The target is the urease accessory protein UreE from Gammaproteobacteria.

Target sequence: MLTLTERLPQAAPADATLTLPFEVRQKSRFRATLDDGREVGVMLSRGEILRDGQCLQAGDGTVVRVHAAAEAVSTVRGDDGLALARACYHLGNRHVPLQIGAGFARYLHDHVLDDMLRGLGLEVVSEQAPFEPEPGAYGGGHGHTHSHDHSHQHDPAGHAHEH

Starting nanobody, numbered sequentially along the chain: EVQLQASGGGFVQPGGSLRLSCAASGYTDNFPFTGWFRQAPGKEREFVSAIEREGDAITYYADSVKGRFTISRDNSKNTVYLQMNSLRAEDTATYYCAPGAGGNLLGAVEEVLYWGQGTQVTVSS

Predicted complex (target, then binder):
């Protein structure tokens, strides 16, 4: 089984492609199926998120380009920058992973969030589209935190057993 | 609302050639591939070929057509082509083009979100 272990620093000619949803692209280690049907392993450093267009390399020199898969999302579009800013504020206050682009905001489909935004007078569309949410403001993306803490301790106050 | 229109089918003798065209209209940015699929009478739709929309235009082929079919694209015309050479009776089918979502293109008929009208290819005995 081919194992992809190195993210290349810039785009390179690819031998194959790998199309994955965001849920998978945020993991450090996983198995996946290339777009040509070959099974591969992906083994990257903790905290790295694979982004659309990035290239991975295997030990045998094979180069694989990553595509963000289309997945079920909700998209808020509008020309009113203030309305979009308010949408992003309310979604961010609920810790919703959010993609922010020119003239739109996007989150994984959730009818409760859709209804909230529609109640604010915003138009929300359900669609299949690539999802590339914003990284955290402190850098490092989503993978930062107590997973980096090497000692799991019993914590009577916090139910810290979600793995 | 993506619309992909396949054309160029016809009748051809075994060993002959045809070139199919797939014209796209509407918004296609969400899908990394354009794919060709076919359905013979009484059979399931099956994958034929796909081409990467951007990047290096990487191509994929079903084993049954490798070496005989060539997929290509002309971005200036927003059109994808399937050159079919050395045609066989087994290639008789309705051919469809569709946006390709990736994942495992060789097995991914069920993941095609939009089917357009097909074009009939008949390889006469």
């Amino acid at each position: 089984m081919l194992t992809l272990t190195e993210r290349l620093p810039q785009a390179a000619p690819a031998d194959a492609t790998l199309t994955l949803p965001f849920e998978v692209r945020q993991k450090s280690r996983f198995r996946a199926t290339l777009d040509d049907g070959r099974e591969v392993g992906v083994m990257l450093s903790r905290g790295e998120i694979l982004r659309d267009g990035q290239c991975l390399q295997a030990g045998d020199g094979t180069v694989v380009r990553v595509h963000a898969a289309a997945e079920a999302v909700s998209t808020v579009r509008g020309d009113d920058g203030l309305a979009l800013a308010r949408a992003c504020y309310h979604l961010g206050n609920r810790h919703v992973p959010l993609q922010i682009g020119a003239g739109f905001a996007r989150y994984l489909h959730d009818h409760v969030l859709d209804d909230m935004l529609r109640g604010l007078g915003l138009e929300v569309v359900s669609e299949q589209a690539p999802f590339e949410p914003e990284p955290g403001a402190y850098g490092g993306g989503h993978g930062h935190t107590h997973s980096h803490d090497h000692s799991h301790q019993h914590d009577p106050a916090g139910h810290a057993h979600e793995h | 609302e993506v619309q992909l229109q396949a054309s160029g089918g016809g009748f051809v003798q075994p060993g002959g050639s045809l070139r199919l065209s797939c014209a796209a209209s509407g918004y296609t940015d969400n899908f990394p591939f354009t794919g060709w699929f076919r359905q013979a009478p009484g059979k399931e739709r099956e994958f034929v070929s796909a081409i990467e929309r951007e990047g290096d235009a990487i191509t994929y082929y079903a084993d049954s057509v490798k070496g005989r079919f060539t997929i290509s694209r002309d971005n200036s015309k927003n059109t994808v082509y399937l050159q079919m050479n050395s045609l066989r009776a087994e290639d008789t089918a309705t051919y469809y083009c569709a946006p390709g979502a990736g994942g495992n293109l060789l097995g991914a008929v069920e993941e095609v979100l939009y089917w357009g009208q097909g074009t009939q290819v008949t390889v006469s005995s």

Every structure here is predicted, and every binding outcome is computed from those structures rather than measured.

The first mutant takes the starting nanobody as its template and puts histidine in place of Pro32 in CDR1 and glutamine in place of Glu52 in CDR2. Predicted binding is far weaker. Both original residues rest against the target's His67, and Glu52 also hydrogen-bonds to it and forms a salt bridge with target Arg65. The mutant cannot be placed reliably on UreE, so its contacts are unknown.

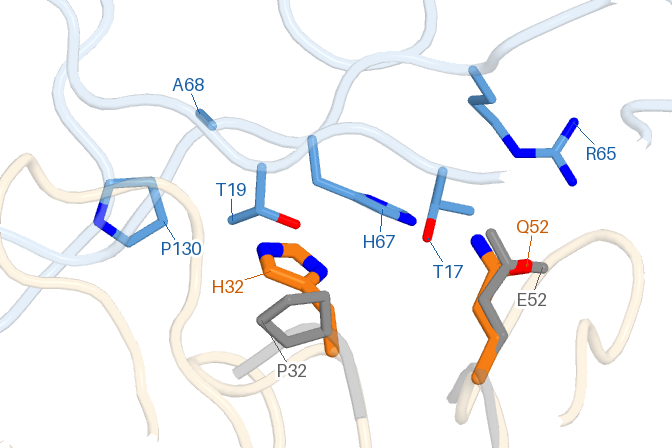
His32 and Gln52 (orange) and the old side chains (gray), overlaid in the template's pose near target Arg65 and His67 (blue). The close-ups each come from a single predicted structure, whose polar contacts are dashed; a bond that most other predictions lack is treated as absent in the text.

With leucine in place of Phe33 in CDR1, the nanobody is expected to be a much weaker binder. The phenyl ring lies against target Thr17, Asp35 and His67, and no dependable pose emerges without it. In these surroundings, a smaller, branched side chain may fill that space poorly.

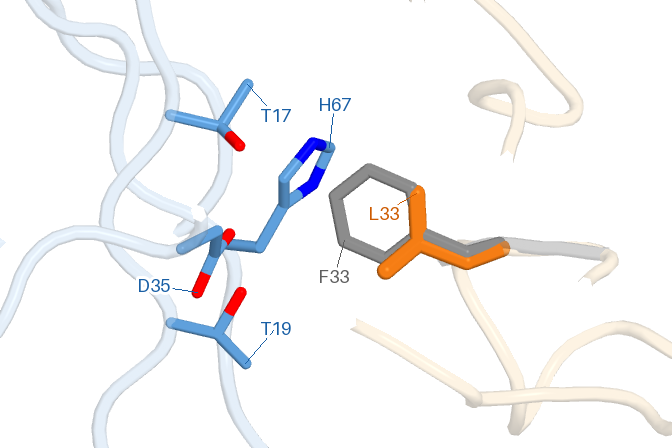
Leucine in place of Phe33, laid onto the template's pose beside target Thr17, Asp35 and His67.

Glutamine in place of Glu52, now on its own, is predicted to destabilize the complex severely. Glutamine has nearly the shape of glutamate but lacks the charge that pairs with target Arg65. The mutant's placement is uncertain, but this template probably depends on that salt bridge.

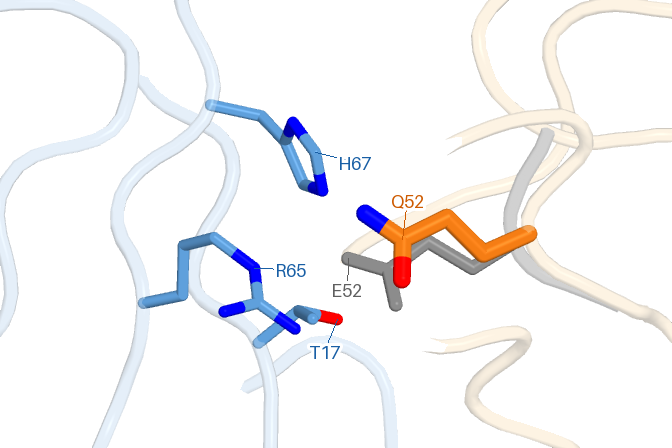
Glutamine in place of Glu52, laid onto the template's pose near target Thr17, Arg65 and His67.

A mutant with arginine in place of Glu111 in CDR3 outperforms the template in silico and replaces it. Neither side chain touches UreE consistently, and the binder's Leu105 loses its packing against target Asp35, so the contacts do not explain the gain.

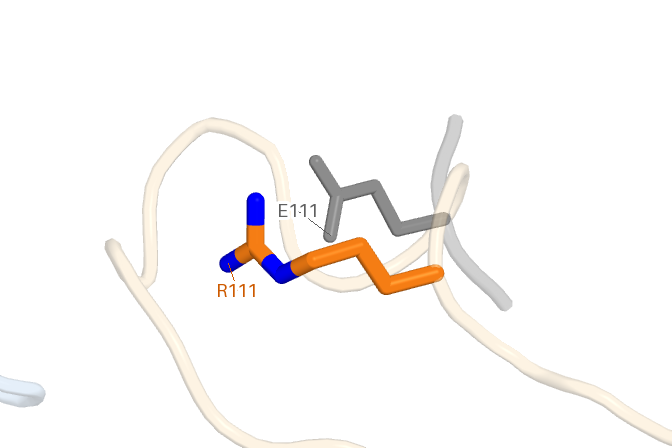
Arginine in place of Glu111, with no target residue close enough to draw.

Combining leucine in place of Pro32, isoleucine in place of Glu52 and phenylalanine in place of Gly102 in CDR3 is predicted to weaken binding greatly. No convincing pose results. Isoleucine cannot reproduce the polar bonds to target Arg65 and His67, and phenylalanine adds bulk where glycine only grazes target Thr19 and Asp35, but any of the substitutions could be responsible.

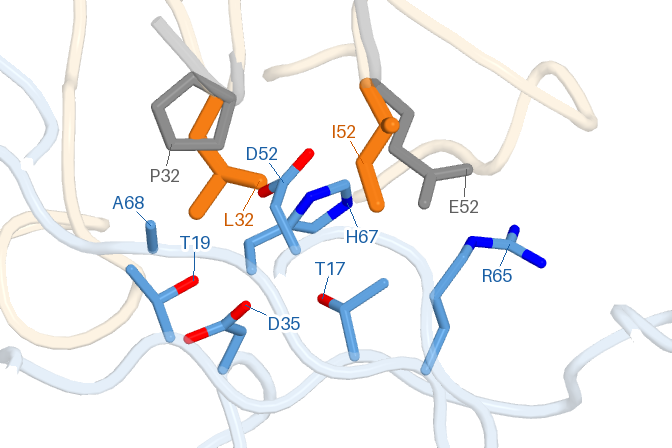
Leu32 and Ile52, laid onto the template's pose among target Thr19, Asp35, Arg65 and His67.

Arginine in place of Glu54 in CDR2 is predicted to strengthen binding. The glutamate has no lasting partner, whereas the arginine forms a salt bridge with target Asp52. Reversing the charge plausibly lets the loop exploit this acidic spot. The binder's Asn30 also recovers contacts seen in the starting design, bonding to the backbone of target Gln128 and packing against Ala129. This mutant becomes the template.

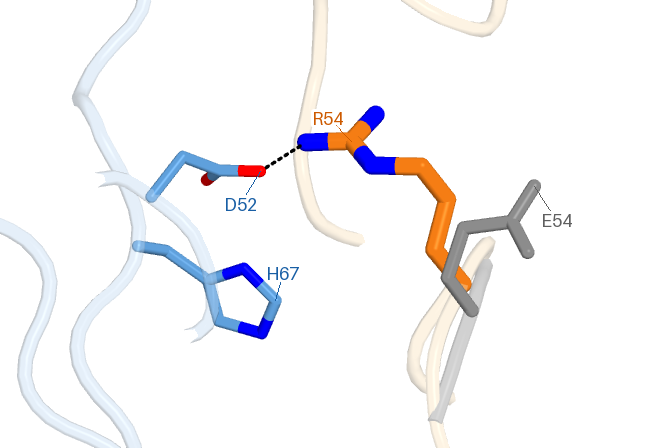
Arginine in place of Glu54, with target Asp52 and His67.

Next come lysine in place of Leu106 and glycine in place of Glu110, both in CDR3. Predicted binding is stronger, and both are carried forward. Neither original residue engages UreE steadily, nor does Gly110, but Lys106 brushes target Asp36 and the binder's Leu105 settles back against target Asp35. A more positive loop may suit these aspartates, although neither substitution can be credited separately.

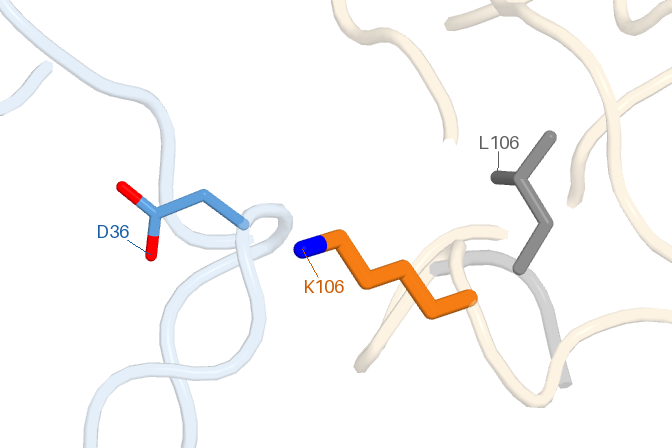
Lysine in place of Leu106 near target Asp36, with the old binder laid onto the new pose.

A mutant carrying tyrosine in place of Asn30, alanine in place of Pro32 and tyrosine in place of Ile58 underperforms badly in silico. In the template, Asn30 bonds to the backbone of target Gln128, Pro32 meets target His67, and Ile58 in CDR2 lies against target Ala14 and Ala16. Large rings may fit these sites poorly, but without a trustworthy pose the cause stays open.

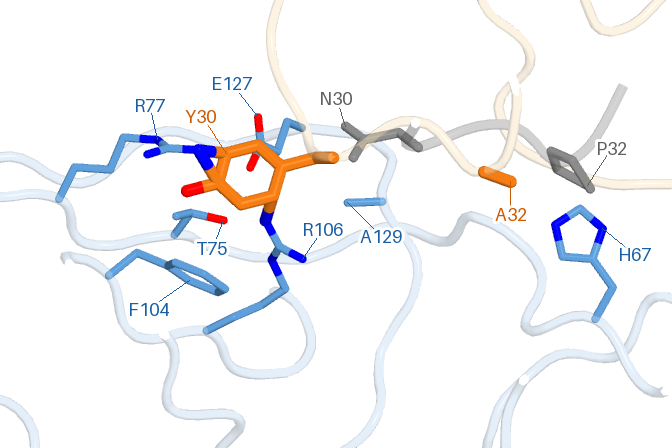
Tyr30 and Ala32, with target residues including His67, Glu127 and Ala129.

Glutamine in place of Glu52 is tried again on the current template, and predicted binding is far weaker. This time the contacts can be read: Gln52 still hydrogen-bonds to and packs against target His67, but the salt bridge to Arg65 is gone. That points to charge as the important feature in this arrangement.

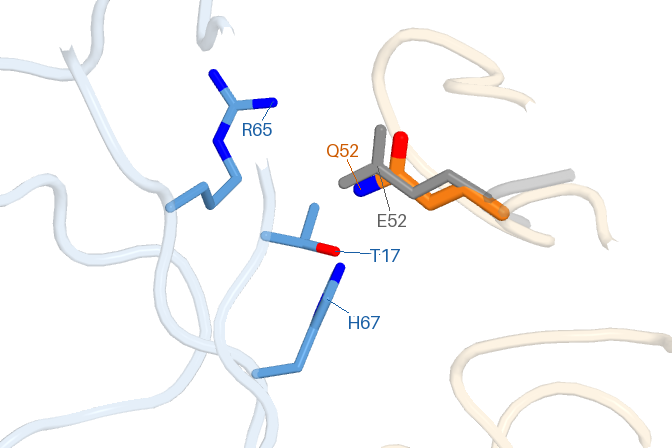
Glutamine in place of Glu52, with target Thr17, Arg65 and His67.

Together, methionine in place of Phe31, isoleucine in place of Pro32 and glycine in place of Asn104 are predicted to destabilize the complex sharply. Each original residue supplies packing: Phe31 against target Ala70 and Gln128, Pro32 against target His67, and Asn104 in CDR3 against target Thr33. Disturbing them all may remove too much support, and the mutant finds no clear position on UreE.

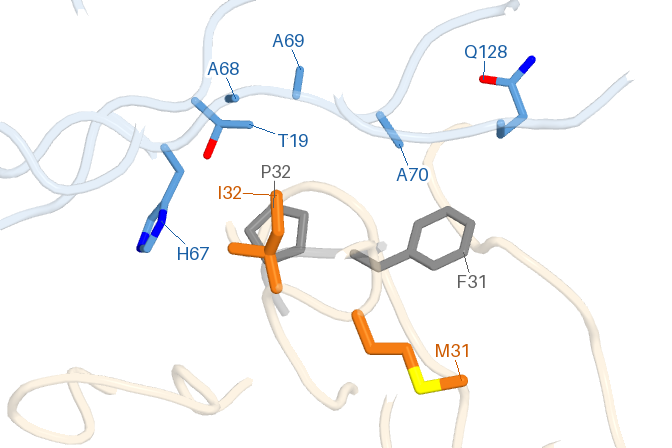
Met31 and Ile32, with target residues including His67, Ala70 and Gln128.

Another mutant combines leucine in place of Phe33, glutamine in place of Glu52 and leucine in place of Gly100 in CDR3. It is expected to be a stronger binder and becomes the template. Gln52 gives up the glutamate's bonds to target Arg65 and His67 and instead hydrogen-bonds to Thr17, Thr19 and Asp35, while packing against Thr17 and His67. Leu33 only skims the target, and position 100 still makes no persistent contact. The binder's Pro32 moves from target His67 to Thr19. Target Arg65 loses its salt bridge with the binder's Asp56 but gains hydrogen bonds to the binder's backbone at Arg54 and Asp56.

Leu33 and Gln52 each underperform badly in silico when introduced alone, so the effects of substitutions do not simply add. Perhaps removing the ring opens room for the glutamine amide, which, unlike a charged glutamate, can donate a hydrogen bond to aspartate. The contribution of Leu100 is not isolated.

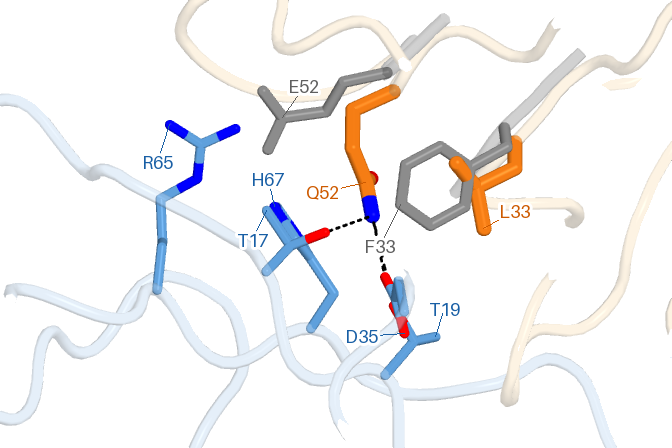
Leu33 and Gln52, with target Thr17, Thr19, Asp35, Arg65 and His67.

Tyrosine in place of Asn104 is predicted to weaken binding drastically. The asparagine sits against target Thr33, whereas the tyrosine keeps no regular contact and the nanobody shifts on UreE. The ring is probably too large for this site.

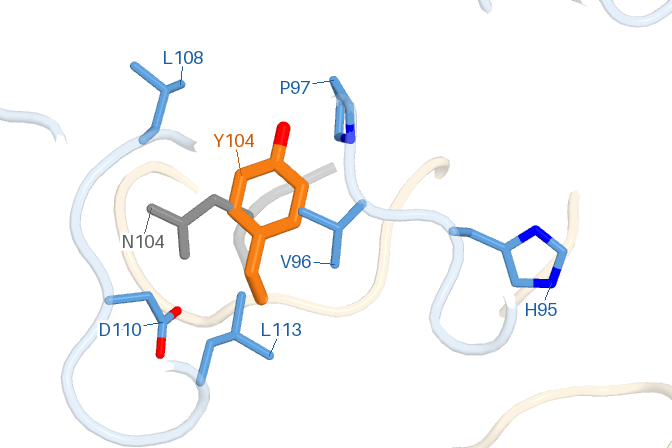
Tyrosine in place of Asn104, with the old binder laid onto the new pose and target residues including His95, Val96 and Pro97.

With leucine in place of Pro32 and asparagine in place of Ile58, predicted binding is much weaker. Pro32 now rests on target Thr19, and Ile58 on target Ala14, Thr17 and Arg65. The mutant's pose is unresolved; losing proline's rigidity, isoleucine's nonpolar surface or both could account for the result.

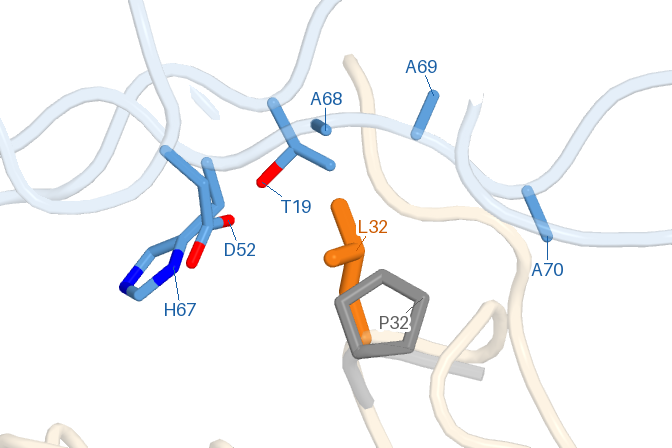
Leucine in place of Pro32, laid onto the template's pose near target Thr19, His67 and Ala70.

Valine in place of Phe31, tyrosine in place of Gln52 and asparagine in place of Leu105 give a mutant that underperforms by a wide margin in silico. No reliable complex is modelled. Valine offers less surface to target Ala70 and Gln128, and tyrosine is unlikely to fit glutamine's hydrogen-bond network. Asparagine could keep Leu105's backbone bond to target Asp35 but may alter the packing there. These effects cannot be separated.

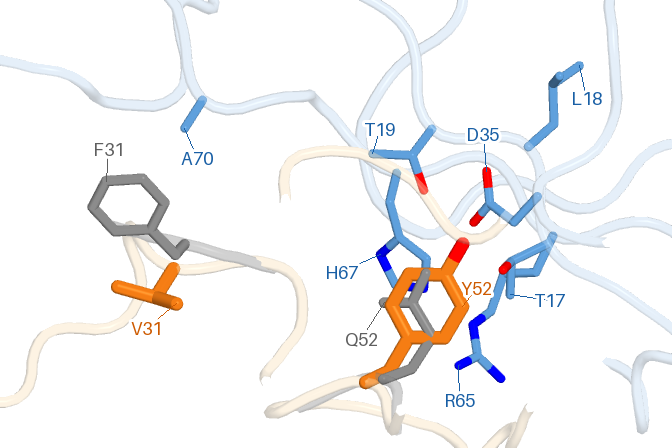
Val31 and Tyr52, laid onto the template's pose near target Thr17, Thr19, Asp35 and Ala70.

Introducing phenylalanine in place of Asn30, tryptophan in place of Leu33 and glycine in place of Tyr114 in CDR3 is predicted to destabilize the complex greatly. Phenylalanine lacks the amide that presumably bonds to the backbone of target Gln128, and tryptophan may crowd target Thr19 and Asp35. Tyr114 has no stable contact with UreE but could support its own loop. With the pose in doubt, these remain conjectures.

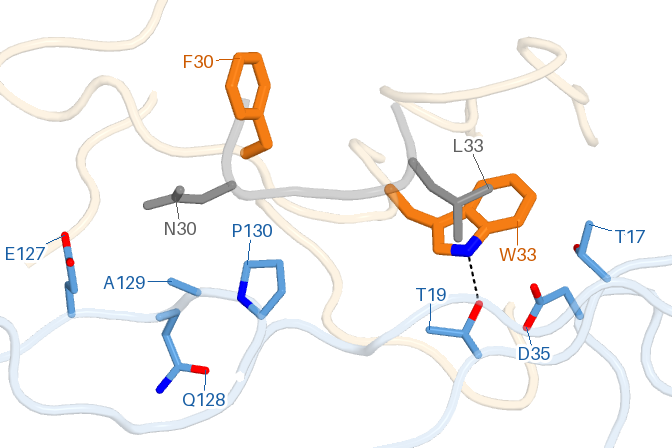
Phe30 and Trp33, with target residues including Thr19, Asp35, Gln128 and Pro130.

The best design carries Leu33, Gln52, Arg54, Leu100, Lys106, Gly110 and Arg111. Its interface is modelled with confidence, and it is expected to be a far stronger binder than the starting nanobody.

Final sequence: EVQLQASGGGFVQPGGSLRLSCAASGYTDNFPLTGWFRQAPGKEREFVSAIQRRGDAITYYADSVKGRFTISRDNSKNTVYLQMNSLRAEDTATYYCAPLAGGNLKGAVGRVLYWGQGTQVTVSS

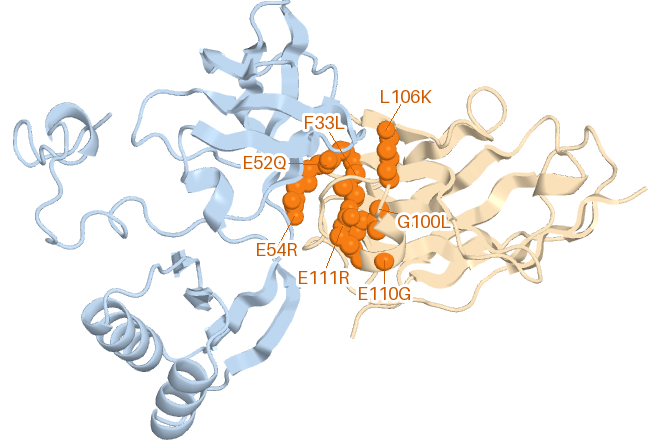
The final complex, with UreE in pale blue, the nanobody in pale orange and the substituted side chains as orange spheres.

Against UreE, the predictions favor a polar side chain at binder position 52 that is matched to its neighbors. Glutamate pairs with target Arg65 when Phe33 is present, while the preferred combination has glutamine, accompanied by Leu33 and Leu100, bonding to target Thr17, Thr19 and Asp35. They also favor arginine at 54 to reach target Asp52 and, more tentatively, a less acidic CDR3.

Around this center, the favored binder keeps small amides at Asn30 and Asn104 and nonpolar packing from Phe31, Pro32, Ile58 and Leu113. Its framework Tyr60 hydrogen-bonds to target Thr17, and its Ala101 and Leu105 pair backbone to backbone with target Ala70 and Asp35, respectively. Most of these positions are changed only in combination or not at all, so their individual needs are less certain. The predictions argue against a bulky ring at 104, against combinations that replace Pro32 or put aromatics at 30, and against introducing Leu33 or Gln52 alone.